User: The target is a HicB-like antitoxin of toxin-antitoxin system domain-containing protein from Gammaproteobacteria.

Target sequence: MRYLGYVEAGSDAYATSVVLPDFPGCFSAVDNEQDLNAAVQEAVELHFEGEDFDLPTPMTLSEAQNSSNFDYQGVWMWFEIDTDKISTKLQRVNITIPTNILTKLDALAGSQHTSRSGMVRQLVEKF

Starting nanobody, numbered sequentially: QVQLQESGGGLVQAGGSLRLSCAASGYSISTSIMAWYRQAPGKEREFVAAIIRGGGTEYADSVKGRFTISRDNAKNTVYLQMNSLKPEDTAVYYCAAFIYEGGRSIDYWGQGTQVTVSS

Modelled complex:
Amino acid sequence: MRYLGYVEAGSDAYATSVVLPDFPGCFSAVDNEQDLNAAVQEAVELHFEGEDFDLPTPMTLSEAQNSSNFDYQGVWMWFEIDTDKISTKLQRVNITIPTNILTKLDALAGSQHTSRSGMVRQLVEKF
Amino acid sequence: QVQLQESGGGLVQAGGSLRLSCAASGYSISTSIMAWYRQAPGKEREFVAAIIRGGGTEYADSVKGRFTISRDNAKNTVYLQMNSLKPEDTAVYYCAAFIYEGGRSIDYWGQGTQVTVSS
Repeated sequence: MRYLGYVEAGSDAYATSVVLPDFPGCFSAVDNEQDLNAAVQEAVELHFEGEDFDLPTPMTLSEAQNSSNFDYQGVWMWFEIDTDKISTKLQRVNITIPTNILTKLDALAGSQHTSRSGMVRQLVEKF
Repeated sequence: QVQLQESGGGLVQAGGSLRLSCAASGYSISTSIMAWYRQAPGKEREFVAAIIRGGGTEYADSVKGRFTISRDNAKNTVYLQMNSLKPEDTAVYYCAAFIYEGGRSIDYWGQGTQVTVSS
């Protein structure tokens, strides 16, 4: 999913910075602009860490360009955000699994010092 | 050593005003994004306002039109002018700096200043 960022290019004295207005208080900076996409992804992930939010609807470029808050020397850029890496909401679900598989799942969870649901998450992310 | 020191908090009646200050040392605020956050008892810390290097500003919807972030680079200080204060603005207010170091952004936080708005 793509979100707009307001980018102020850096110099020898300043890092390149990004503000993502769809995520209030989400900021990022880099010295090397080749790292900008990864830094923005990390900043969005940290913004939602431990939070139970829905992802916001992205603003349009027209809305961003009409904003008086960002009329300095920066530029608007699109950033592709991997939403699968963002845990924005926990869902309670019921599943049915064979007893031998449940026993194995719980044993794995114990060995990794995590909960049953935490182990399910780790197994899915590994795959 | 980067240090941020907030001041200007206190008790104020609803509808009143306060000006918070954040004095920075150990770096120049002109090189970073500076922000204010707040945390009420039993609640998550929430974004209030930010000022970016070029002077652009961002506000949470709950404070937009009432609060103004500004800075004085010569004094190395960021301000939050809070007008038309409401009881729901009661919180500890934190100054934050987002500084690039060691290949990633590093957050520095002040110790906070208490703002209490009575009805």

Model: All structures and binding effects discussed here are computed predictions, not measurements.

User: The binder's Arg53, in CDR2, hydrogen-bonds to the target's Ala9 backbone and rests against Tyr14. Does tyrosine in its place tighten or loosen the modelled complex?

Model: It loosens it, so the starting design remains the template, the best so far. No reliable pose emerges, though losing arginine's hydrogen bond may contribute.

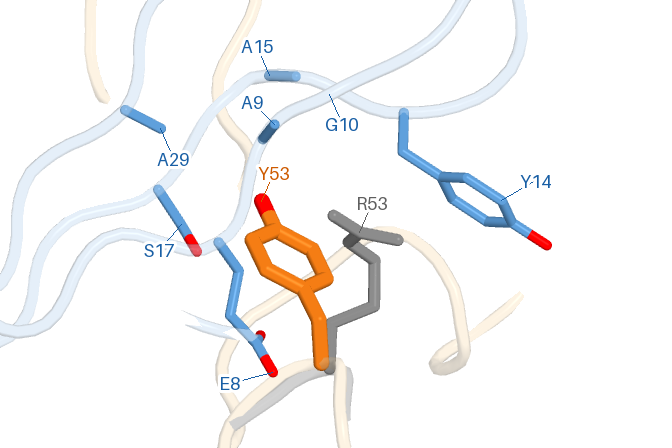
Tyrosine in place of Arg53, overlaid on the earlier pose near target Ala9 and Tyr14, with the old side chain gray, the new orange and target residues blue. In every panel, a dashed line is a polar contact in that particular model; only those that persist from model to model count as bonds in the text.

User: Are valine in place of Gly56 and phenylalanine in place of Glu58 favourable or unfavourable together? Gly56 only grazes target Asn69 and Tyr72, and Glu58 the patch around Val19 and Pro21.

Model: Favourable for predicted binding; both enter the template. The pose shifts, costing binder Thr57 its backbone hydrogen bond to target Asn69. Both new residues meet target Tyr6, and Phe58 also covers Val19 and Pro21. Burying this hydrophobic patch probably helps, though neither edit can be credited alone.

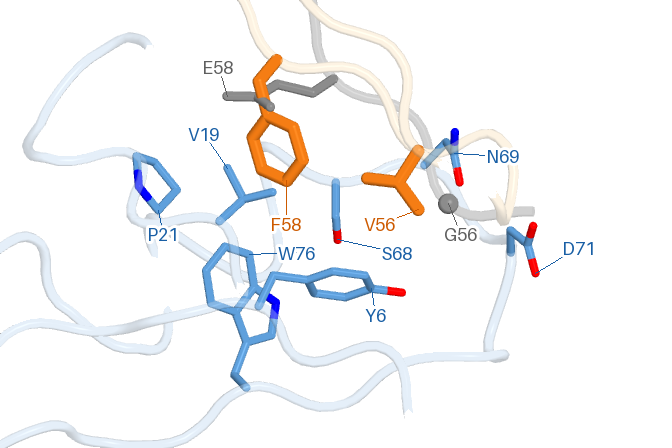
Valine and phenylalanine in place of Gly56 and Glu58, near target Tyr6, Val19 and Pro21.

User: Do aspartate in place of Ile33 and serine in place of Gly55 reduce affinity? Ile33 lies against target Phe27, while Gly55 brushes Glu8.

Model: Yes, predicted affinity falls sharply, and the template stays. The pose is uncertain. A charge beside Phe27 could be costly, as could losing glycine's flexibility.

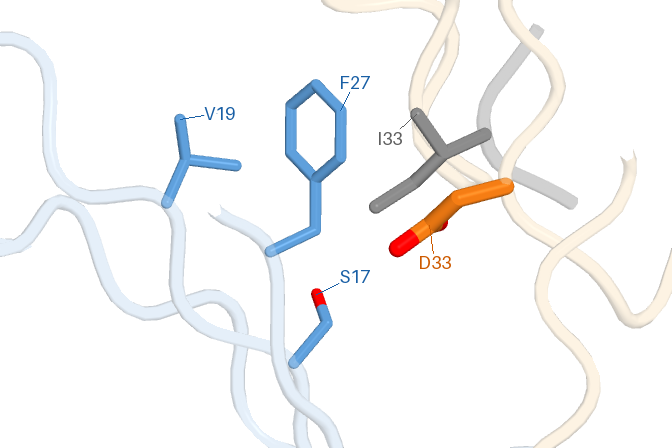
Aspartate in place of Ile33, near target Ser17, Val19 and Phe27.

User: Does threonine in place of Ile52, which contacts target Tyr6 and Glu8, tighten or loosen the complex?

Model: It tightens the modelled complex and joins the template. Thr52 hydrogen-bonds to target Glu8, and binder Phe58 now also reaches target Trp76. A hydroxyl likely suits the neighbouring carboxylate better than a hydrocarbon does.

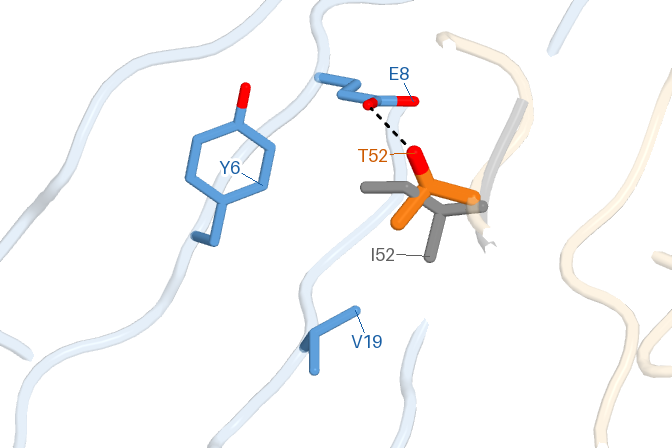
Threonine in place of Ile52, near target Tyr6, Glu8 and Val19.

User: Is leucine in place of Phe58, with tryptophan in place of Tyr100, favourable or unfavourable? Phe58 touches target Tyr6, Val19, Pro21 and Trp76; Tyr100, in CDR3, touches Ala15, Ala29, Val30 and Asp31.

Model: Strongly unfavourable in the prediction, so neither is kept. In a shifted pose, Leu58 retains only target Val19, and Trp100 meets Ala15, Ser28 and Ala29. Lost packing seemingly outweighs a new hydrogen bond from the binder's Gly103 backbone to target Asp31.

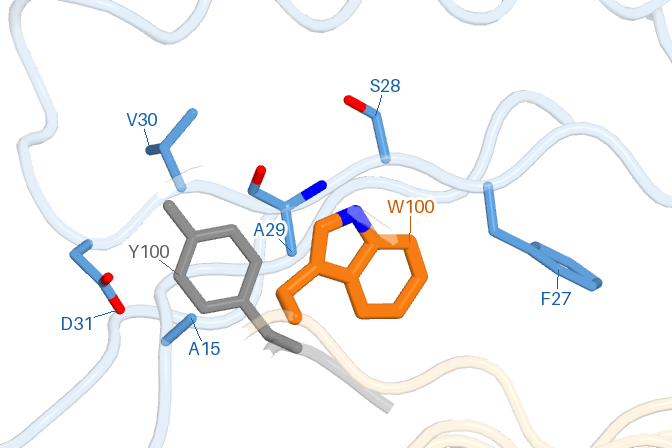
Tryptophan in place of Tyr100, near target Ala15, Ser28, Ala29 and Asp31.

User: Does valine in place of Phe58, on that same patch around target Val19, reduce affinity?

Model: Yes, computed affinity drops greatly, so Phe58 stays. Val58 reaches only target Pro21 and Pro24, and binder Tyr37 loses its hydrogen bond to the target's Gly25 backbone. Valine appears too small, and a new salt bridge from binder Arg53 to target Glu8 does not compensate.

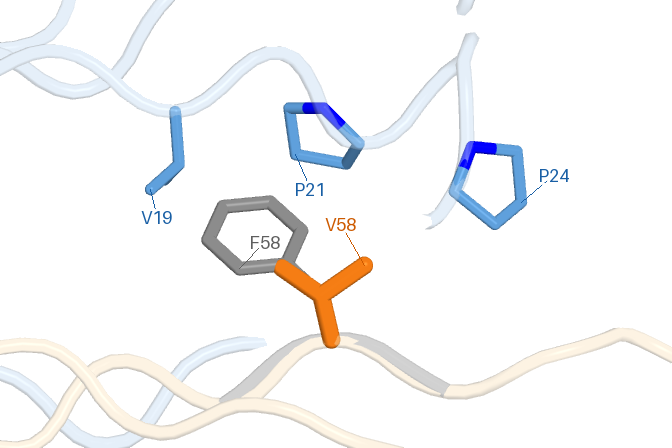
Valine in place of Phe58, with the old binder overlaid on the new pose, near target Val19, Pro21 and Pro24.

User: The binder's Gly54 backbone hydrogen-bonds to target Glu8. Does serine in its place tighten or loosen the complex?

Model: Neither; modelled binding is about the same, and the template stands. Serine keeps that bond, adds another to Glu8 and touches target Gln73. These contacts bring no evident gain.

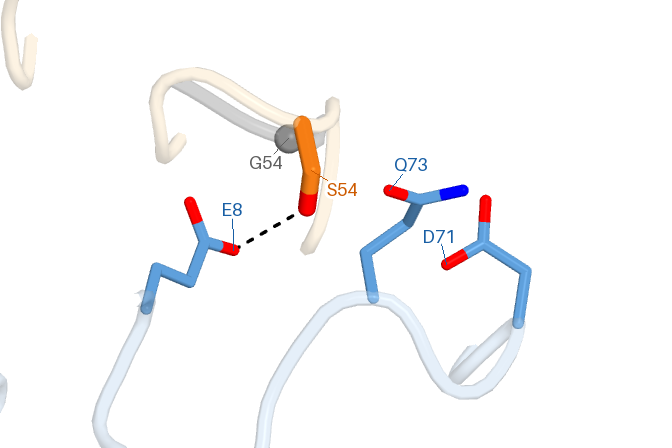
Serine in place of Gly54, near target Glu8, Asp71 and Gln73.

User: Are isoleucine in place of Val56 and phenylalanine in place of Tyr100 favourable or unfavourable? Val56 sits against target Tyr6, and Tyr100 against Ala15 and Ala29 through Asp31.

Model: Unfavourable, by prediction, and both are dropped. Ile56 still meets target Tyr6, while Phe100 lacks the Val30 and Asp31 contacts. Either edit could be responsible.

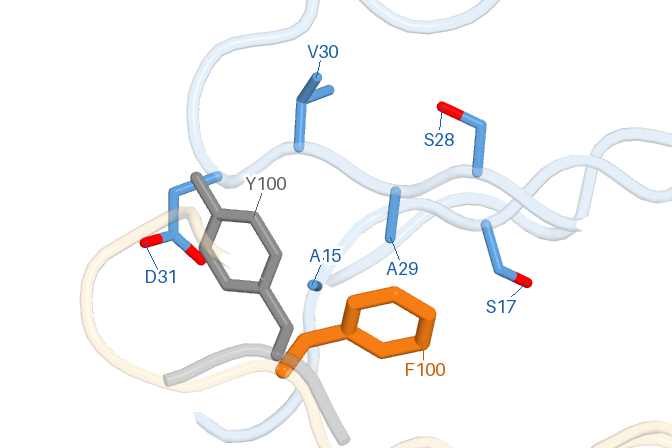
Phenylalanine in place of Tyr100, near target Ala15, Ala29, Val30 and Asp31.

User: Does leucine alone in place of Phe58, which contacts target Tyr6, Val19, Pro21 and Trp76, reduce affinity?

Model: Yes, it reduces predicted affinity and is not kept. Leu58 touches only target Val19 and Phe70, probably filling the patch less well. The variant that also carries Trp100 fares worse still, suggesting that tryptophan adds a penalty.

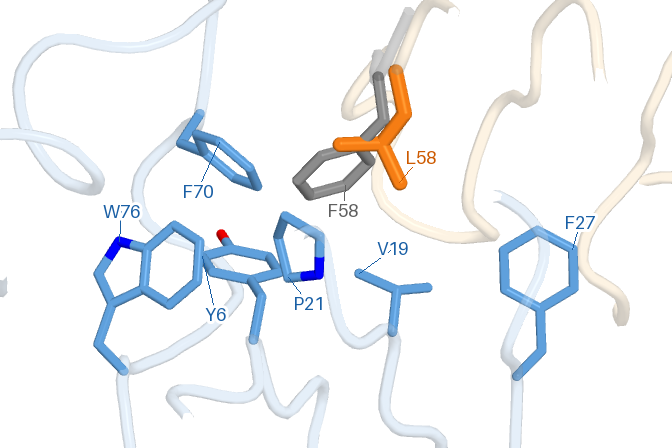
Leucine in place of Phe58, near target Tyr6, Val19, Pro21, Phe70 and Trp76.

User: Does asparagine in place of Thr57, which skims target Asn69, tighten or loosen the complex?

Model: Neither in the model, so Thr57 stays. Asn57 scarcely reaches target Ser68 and Asn69, presumably too little contact to matter.

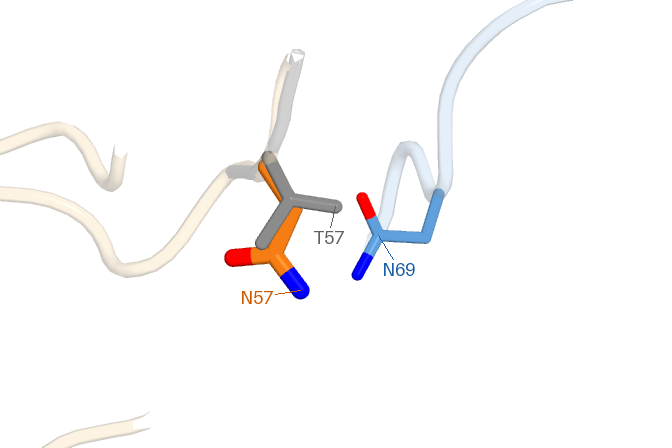
Asparagine in place of Thr57, near target Asn69.

User: Is phenylalanine alone in place of Tyr100, against target Ala15 and Ala29 through Asp31, favourable or unfavourable?

Model: Neither; it looks neutral in the prediction, and Tyr100 remains. The ring keeps all those contacts, so the hydroxyl seems dispensable in this template. That implicates Ile56, alone or in combination, in the earlier paired loss.

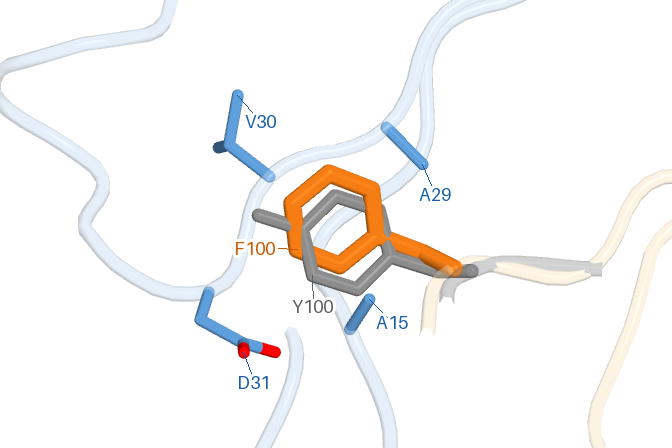
Phenylalanine in place of Tyr100, beside target Ala15, Ala29, Val30 and Asp31.

User: Does leucine in place of Ser105, a CDR3 residue just grazing target Ala29, reduce affinity?

Model: No, it raises predicted affinity, and this variant becomes the template. Leu105 settles against target Phe27 and Ser28, while binder Tyr100 gains a hydrogen bond to the target's Asp31 backbone. Covering more of the hydrophobic Phe27 ring plausibly helps.

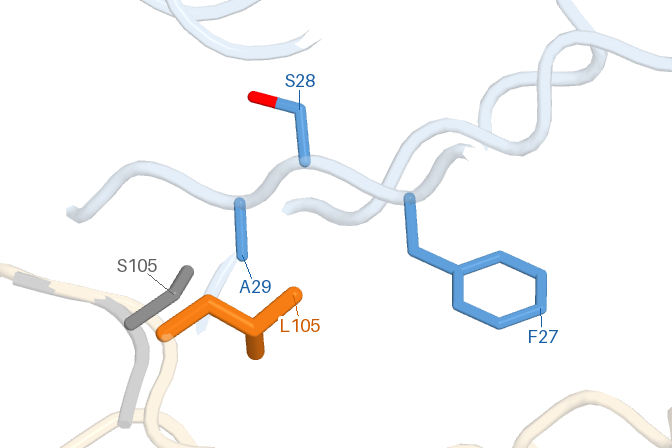
Leucine in place of Ser105, near target Phe27, Ser28 and Ala29.

User: On this template, does tyrosine in place of Arg53 tighten or loosen the complex? Arg53 now hydrogen-bonds to target Glu8, Ala9 and Tyr14, and leans on Tyr14.

Model: It loosens the modelled complex, so Arg53 stays. Tyr53 contacts target Tyr14 and Ser17 but makes none of those hydrogen bonds, which packing apparently cannot replace.

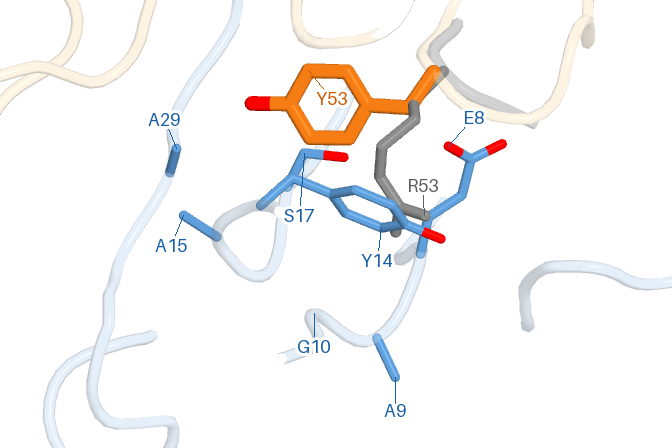
Tyrosine in place of Arg53, near target Glu8, Ala9, Tyr14 and Ser17.

User: Is arginine in place of Gly54, whose backbone bonds to target Glu8, favourable or unfavourable?

Model: Neither; predicted binding is similar, and Gly54 is retained. Arg54 keeps that bond, lies along target Glu8 and Gln73, and hydrogen-bonds to Gln73. Binder Arg53 loses its own backbone bond to Glu8, perhaps cancelling the gain.

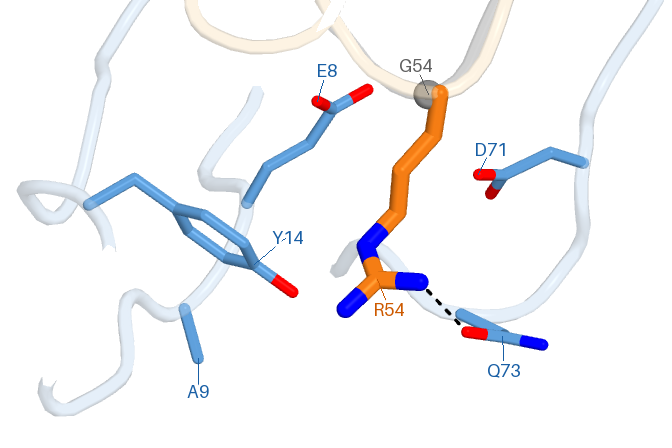
Arginine in place of Gly54, near target Glu8 and Gln73.

User: Does leucine in place of Thr57, at the fringe of target Asn69, reduce affinity?

Model: No, computed affinity stays about level, and the template is unchanged. Leu57 also hardly touches Asn69, so it probably buries little surface.

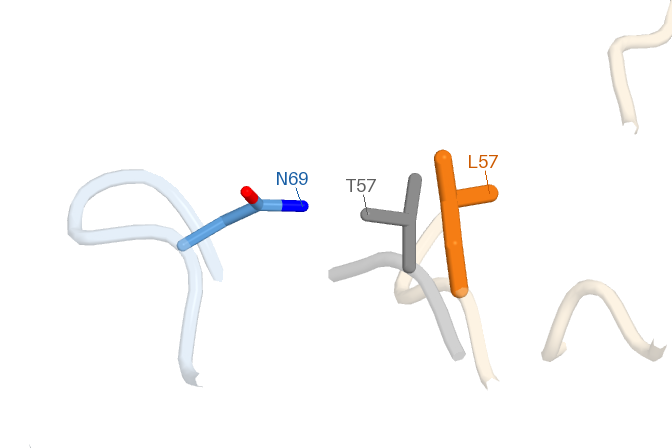
Leucine in place of Thr57, near target Asn69.

User: Does tyrosine in place of Phe58, against target Tyr6, Val19, Pro21 and Trp76, tighten or loosen the complex?

Model: It loosens the predicted complex, so Phe58 stays. Tyr58 keeps target Val19 but trades the others for Phe27 and Phe70, and binder Arg53 loses its backbone bond to target Glu8. The hydroxyl may fit this hydrophobic patch poorly, displacing the ring.

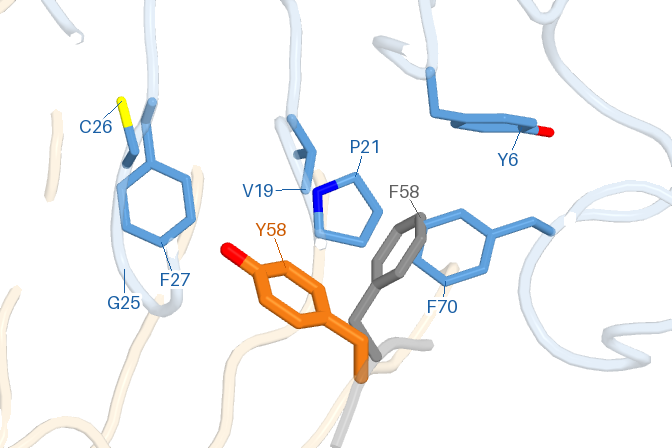
Tyrosine in place of Phe58, near target Tyr6, Val19, Pro21, Phe27 and Phe70.

User: Which design is best overall, and what does this target want?

Model: The best carries Thr52, Val56, Phe58 and Leu105. It is predicted to bind far better than the start, with a confidently modelled interface.

Final sequence: QVQLQESGGGLVQAGGSLRLSCAASGYSISTSIMAWYRQAPGKEREFVAAITRGGVTFYADSVKGRFTISRDNAKNTVYLQMNSLKPEDTAVYYCAAFIYEGGRLIDYWGQGTQVTVSS

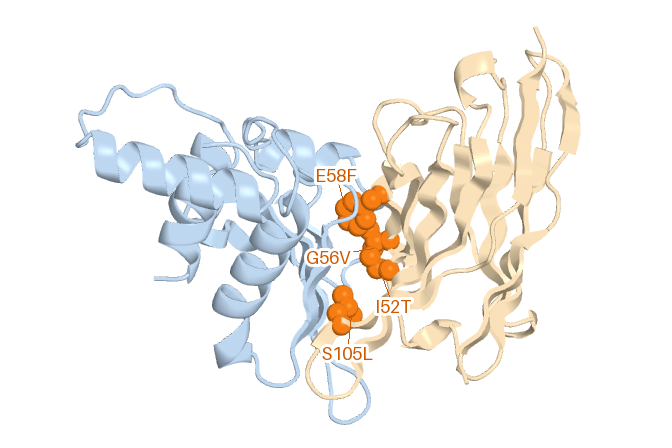
The final complex, with the target pale blue, the binder pale orange and side chains differing from the start as orange spheres.

The predictions favour hydrophobic cover of two target patches. Binder Val56 and Phe58 together cover Tyr6, Val19, Pro21 and Trp76, while binder Ile33, Ala35, Ala50, Phe98 and Leu105 surround Phe27. The target's Glu8, Ala9 and Tyr14 suit hydrogen-bonding partners, supplied by Thr52 and Arg53. Framework residues Tyr37 and Phe47 meet the target loop around Gly25.

Binder position 100 accepts tyrosine or phenylalanine, at least before Leu105 is added, and the edits at 54 and 57 make little difference. The predictions argue against leucine, valine or tyrosine at 58 and tyrosine at 53. Asp33, Ser55, Ile56 and Trp100 are also suspect, though each appears only alongside another edit.